Interviewer: The target is integration host factor subunit alpha, with this sequence: MEGGTMAEGVNKKDLINLISDKMKQLEPDVKMTKKSIETVLEATIKAMTETLQQGKKIAFIGFGSFVVKQRKATVKTNPKHKEKKIQVPAKNIVKFKPSDKLNDSLN

The starting design is a 72-residue minibinder: SDSEYEVSPETIEAKLKELEEAAKNGEIDEEEAEYLREMHDFMRKAYEKGNKEIALVMMIFFNIQFKVAKNS

Folding the sequences together gives this model.
């Protein structure tokens, strides 16, 4: 079979194909259509977004994690215009932290 | 199909521009912008090293984090 390598990029179809291949390795008796894989991928993204919006951590062992920092409301003074006060609202701030394994694989 | 799932030199650069515009316009604050820049840098490095699958996952994760930042 010819190599279907993209010249400059990788897209959703490529990811779905890779997931299909991994499913065959992990669960050879389970048959999933690529349409079902696409639906699961889309549902996964939505579930992750909603989880993070609730302030909850998501961890992927061996890859990384999303951590959520709770920042309290505060007031900052503009250093150039001390008469101006800046309201910094309370919010949950999300940060992705790559695992050491993932970081090491890119260095 | 959707550019959110495409990783190329062009889409990587486009996402940096979107992030900086959002910071400039106040859609995200500076702390959020800094975390997104770190993630963008990680994605770009993955792509440049030929780890296109990791870069694609990072693009997806970047878009999730960016959306949460804009909606908070």

How does it sit?

Designer: Its third helix lies along a hydrophobic surface, with F61 among target M48, F60, F63, F66 and F96. Its second helix sets F42 against target P98, L102, N103 and L106, while acidic binder residues pair with target K69, R71, K91 and K95. Every structure here, and every gain, loss or lack of change, is computed rather than measured.

Interviewer: What happens with the binder mutations Y47->E, E53->L and F61->H?

Designer: The modelled interaction gets much weaker, with no reliable pose. Originally, Y47 hydrogen-bonds to the backbone of target E8, E53 rests on target L18, and F61 fills the aromatic cluster. Polar histidine probably suits that cluster poorly, though the three effects cannot be separated.

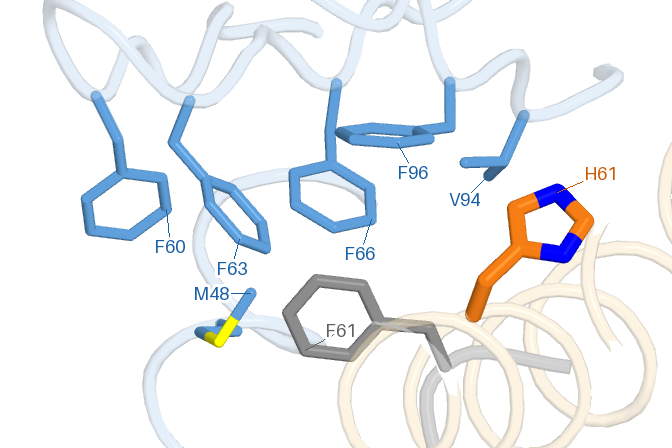
F61->H beside target M48, F60, F63, F66 and F96, with the old side chain gray, the new one orange and target residues blue. In every panel, a dashed line is a polar contact in that particular model; the text counts only contacts that most of the models share.

Interviewer: And E10->I, D29->G and E31->G, again from the start?

Designer: They greatly weaken the modelled interaction. Replacing E10 removes a like charge near target E8, but glycines cannot keep the salt bridges from D29 to target R71 and from E31 to target K69 and R71. They may also loosen the second helix. The new placement is uncertain.

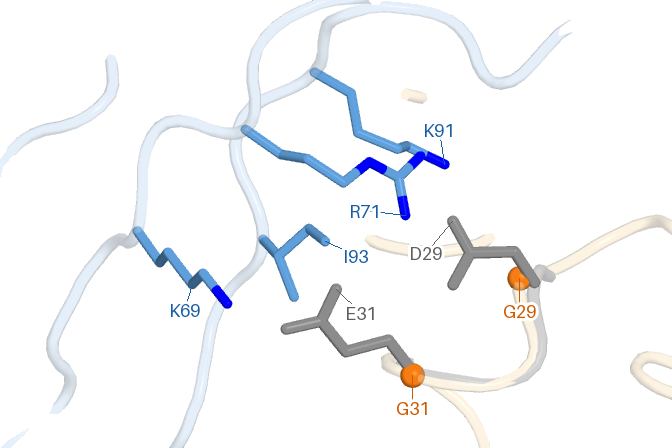
E31->G and D29->G, overlaid on the earlier pose, near target K69, R71, K91 and I93.

Interviewer: What about Y47->N alone?

Designer: The modelled interaction becomes far weaker, and no dependable pose emerges. Asparagine can form hydrogen bonds, but it presumably lacks the reach and broad ring that let tyrosine lie against target E8.

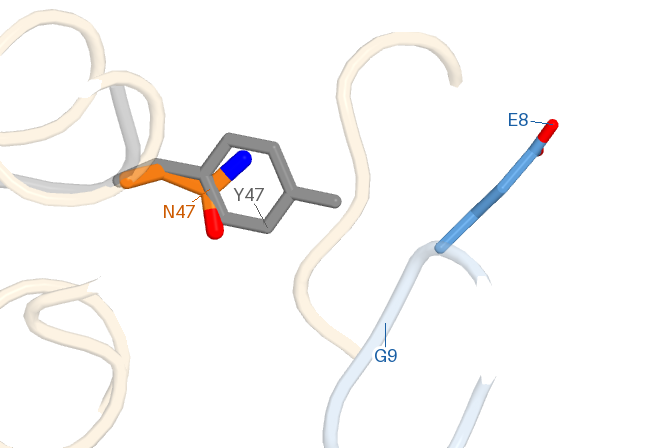
Y47->N, overlaid on the earlier pose, near target E8 and G9.

Interviewer: How do K52->E, E53->H and F61->M fare?

Designer: Much weaker, in the model. These third-helix positions originally meet target V10, L18 and the aromatic cluster, respectively. Methionine is hydrophobic but may fill the cluster less well than a flat ring. Without a trustworthy pose, the other mutations, including the charge reversal, remain suspects too.

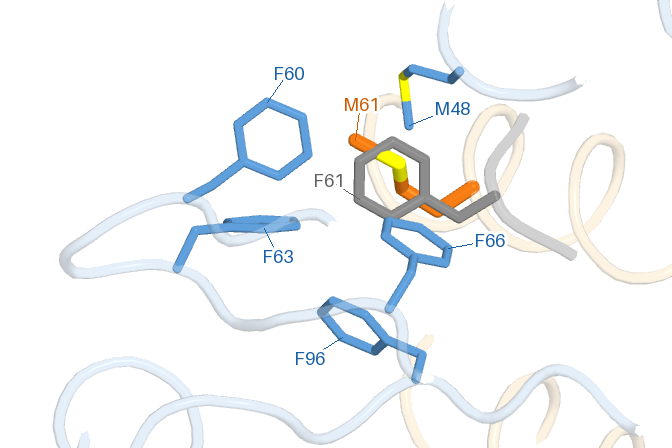
F61->M among target M48, F60, F63, F66 and F96.

Interviewer: What comes of Y5->W, E6->R and A69->M?

Designer: The modelled interaction gets weaker. W5 adds target L41 to its neighbours K12 and I45, R6 hydrogen-bonds to the backbone of target E8, and M69 reaches target V94. However, binder Y47 loses its bond to that backbone, I64 leaves target T49, and S72 loses its bond to target K91. Those losses may outweigh the gains.

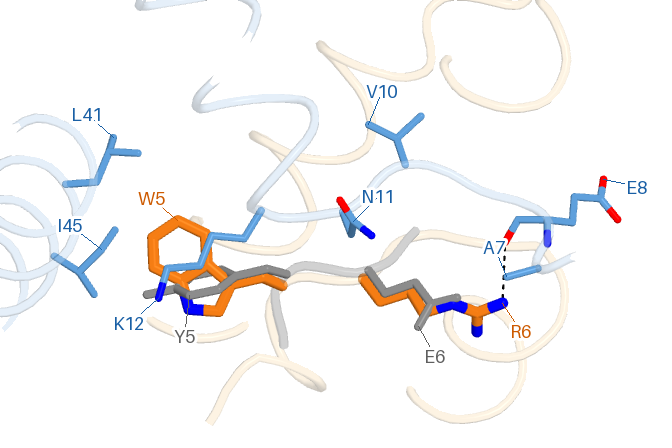
Y5->W and E6->R near target E8, N11, K12, L41 and I45.

Interviewer: And A46->Y, Y47->R and N71->Q?

Designer: This step leaves the modelled interaction far weaker and the pose unresolved. Small A46 fits against target L106, where tyrosine may be too bulky, and position 47 again loses its ring. N71 only grazes target Q53, making it a less likely cause.

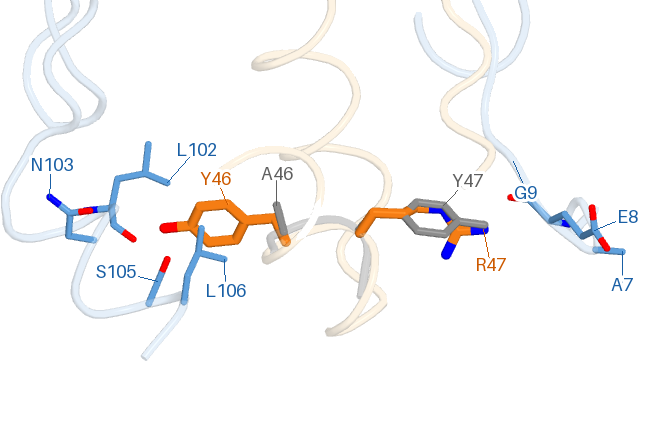
A46->Y and Y47->R, overlaid on the earlier pose, near target E8, G9, L102 and L106.

Interviewer: What does V7->D do?

Designer: It makes the modelled interaction much weaker. V7, in the binder's opening loop, shares a backbone hydrogen bond with target V10. No reliable pose shows what changes, but aspartate's charge may be unwelcome beside that valine and the target's acidic E8.

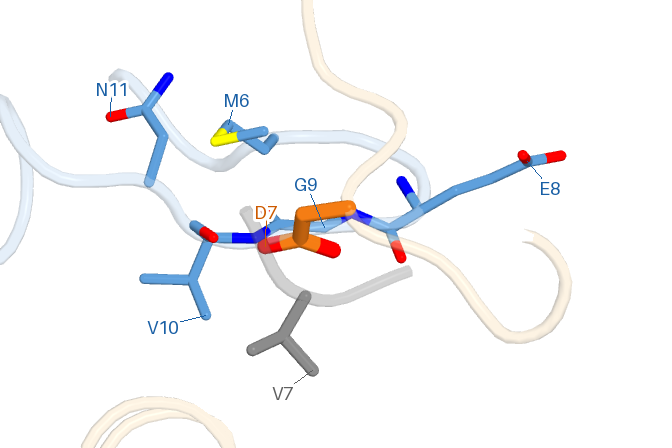
V7->D, overlaid on the earlier pose, near target E8, G9, V10 and N11.

Interviewer: And V7->T with S8->V and A46->M?

Designer: Again the modelled interaction weakens sharply, with no clear placement. S8 only brushes target E8 and G9 beforehand. Added polarity beside target V10, or added bulk against target L106, would fit the earlier steps, but neither is isolated here.

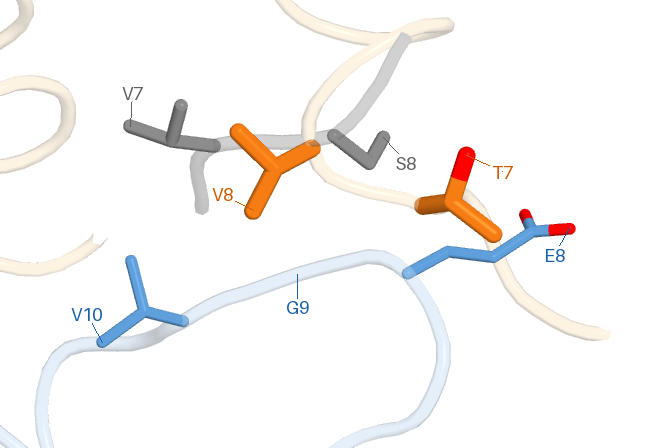
V7->T and S8->V, overlaid on the earlier pose, near target E8, G9 and V10.

Interviewer: What about I54->N?

Designer: The modelled interaction stays about the same. In the third helix, I54 leans on target L102, whereas asparagine only skims target F63, L102 and S105. That hydrophobic contact appears dispensable. The start remains the best design so far.

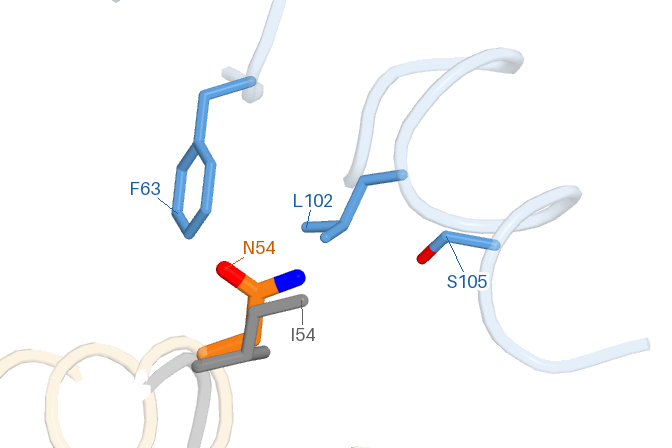
I54->N near target F63, L102 and S105.

Interviewer: And Y35->P?

Designer: The modelled interaction gets stronger, and this becomes the best design so far. Tyrosine lies against target I93 and K95, while proline keeps only K95. Binder V68 also leaves target V94, and S72 loses its bond to target K91, so the contacts do not explain the gain. Proline might reshape the early part of the second helix.

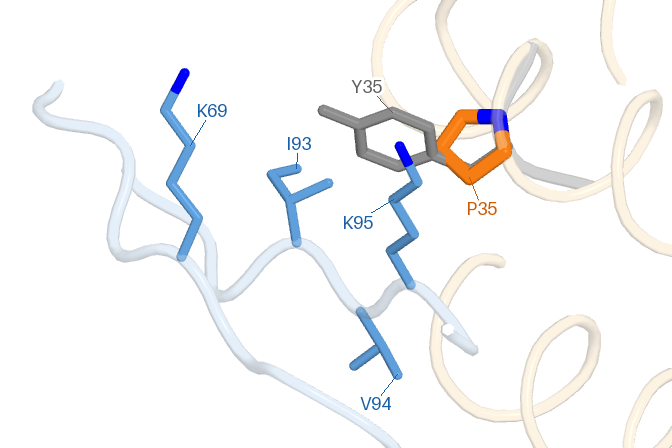
Y35->P near target K69, I93, V94 and K95.

Interviewer: With P35 carried forward, what does Y47->F do?

Designer: It leaves the modelled interaction essentially unchanged and is not kept. The hydrogen bond to the backbone of target E8 disappears, but phenylalanine rests against that residue. Considering the asparagine result, the ring seems to matter more than the hydroxyl.

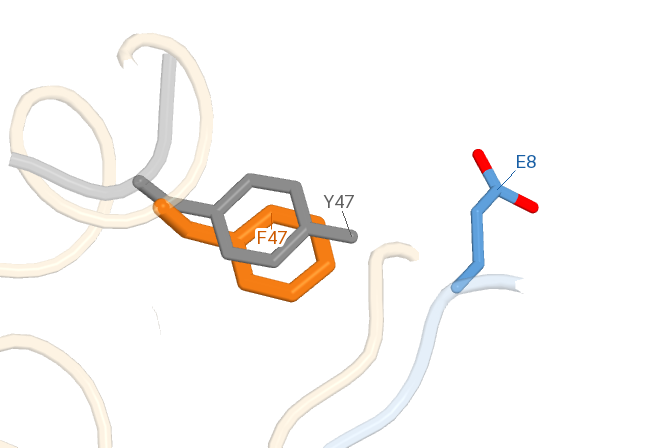
Y47->F beside target E8.

Interviewer: How about E6->N, K49->I and I60->L?

Designer: The modelled interaction holds level, so none is adopted. Position 6 stays marginal, I49 touches target L106 without lysine's hydrogen bond, and L60 eases away from target I45. Elsewhere, binder Y5 gains target L41 and V68 regains target V94, while N51 loses target L106. These shifts may cancel.

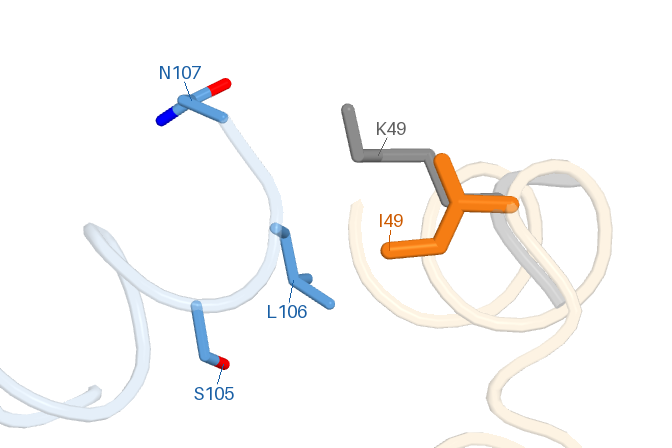
K49->I near target S105, L106 and N107.

Interviewer: And Y5->D, E53->M and Q65->M?

Designer: There is little change in the modelled interaction, and the set is not kept. D5 gives up tyrosine's packing against target K12 and I45, while M53 spreads across target V10, D14, L15 and L18. M65 trades hydrogen bonds to the backbone of target V94 and F96 for contact with target F66. New hydrophobic packing may offset the losses.

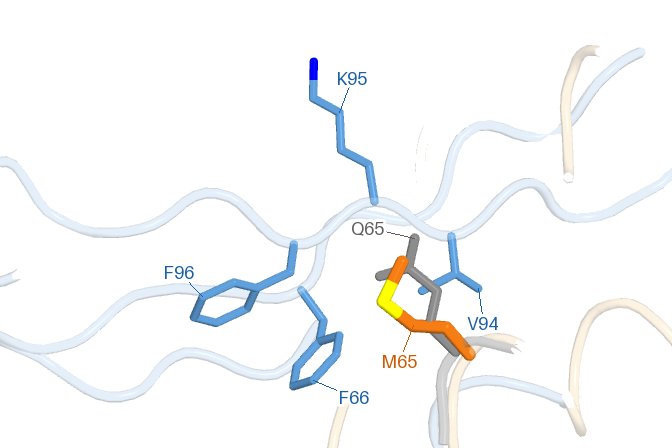
Q65->M near target F66, V94, K95 and F96.

Interviewer: What follows from Y5->A, F42->I and L56->I?

Designer: A much weaker modelled interaction, without a credible pose. Beforehand, Y5 meets target K12 and I45, F42 spans the patch around target L102, and L56 touches target V10, N11 and L15. Since the previous step tolerates losing Y5, suspicion leans toward the isoleucines, whose branching near the backbone may fit these helical sites poorly.

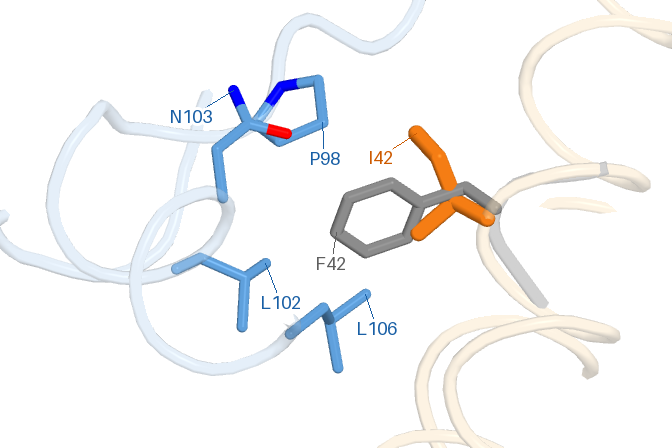
F42->I, overlaid on the earlier pose, near target P98, L102, N103 and L106.

Interviewer: And M39->L, N51->K and S72->Q?

Designer: Together they strengthen the modelled interaction, and all join P35 in the best design so far. L39 keeps target F96 but loses F66, and K51 maintains contact with target L106. Where serine hardly reaches target K91, the longer Q72 lies against K91 and N92 and hydrogen-bonds to the latter's backbone. Binder D29 also gains a salt bridge to target K91. These polar contacts may help, but no single mutation can take credit.

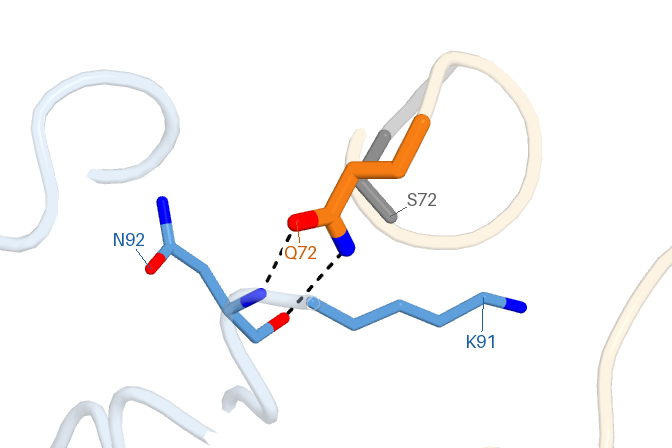
S72->Q beside target K91 and N92.

Interviewer: On that design, what about Y47->F, M58->L and Q65->M?

Designer: The modelled interaction is about as strong as before, so these are left out. F47 stays against target E8, and L58 keeps target F63 and F96. Positions 47 and 65 exchange hydrogen bonds for packing, while binder K49 gains a bond to the backbone of target L106. The trade appears even.

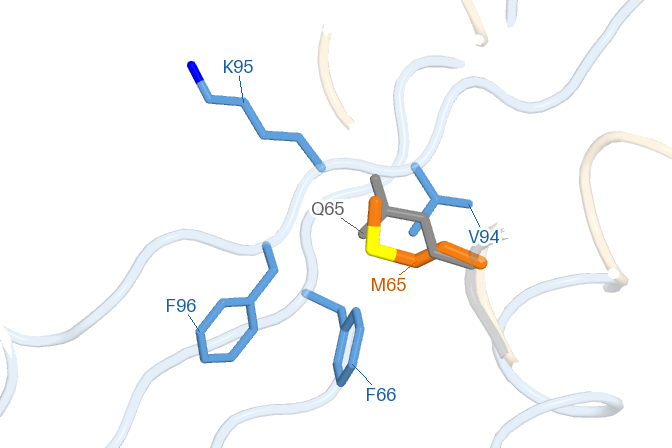
Q65->M beside target F66, V94, K95 and F96.

Interviewer: And D29->N, A46->Q and I60->V?

Designer: The modelled interaction gets far weaker, and the pose is uncertain. Neutral asparagine cannot keep D29's salt bridges to target R71 and K91, glutamine may crowd target L106, and valine may fall short of target I45. Any of these could contribute.

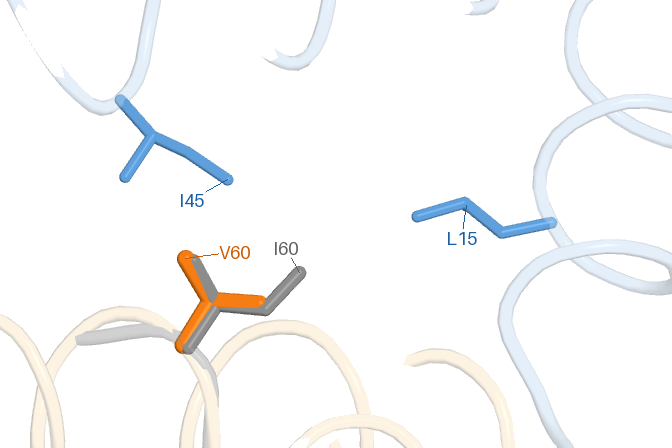
I60->V, overlaid on the earlier pose, near target L15 and I45.

Interviewer: Which design is best overall?

Designer: The one carrying Y35->P, M39->L, N51->K and S72->Q, whose modelled interaction is stronger than the start's: SDSEYEVSPETIEAKLKELEEAAKNGEIDEEEAEPLRELHDFMRKAYEKGKKEIALVMMIFFNIQFKVAKNQ

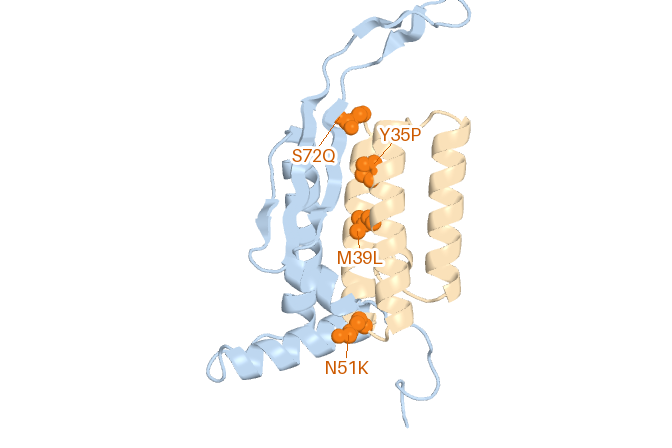
The final complex, with the target pale blue, the binder pale orange and side chains that differ from the start as orange spheres.

Interviewer: So what does this target want from a binder?

Designer: The predictions favor a hydrophobic centre, with binder F61 in the target's aromatic cluster and F42 against its last helix. They also favor acidic binder residues at 29 and 31, facing target K69, R71 and K91, and a small residue at 46. Those preferences rest on contacts and combined mutations. Single mutations support proline at binder position 35, an aromatic ring at 47 and valine over aspartate at 7, while L39, K51 and Q72 are favored as a group. Binder positions 54 and 65 look more tolerant. The predictions discourage a negative charge at 7, a short polar residue at 47 and, less certainly, enlarging 46, neutralizing the acidic patch or replacing the phenylalanines at 42 and 61.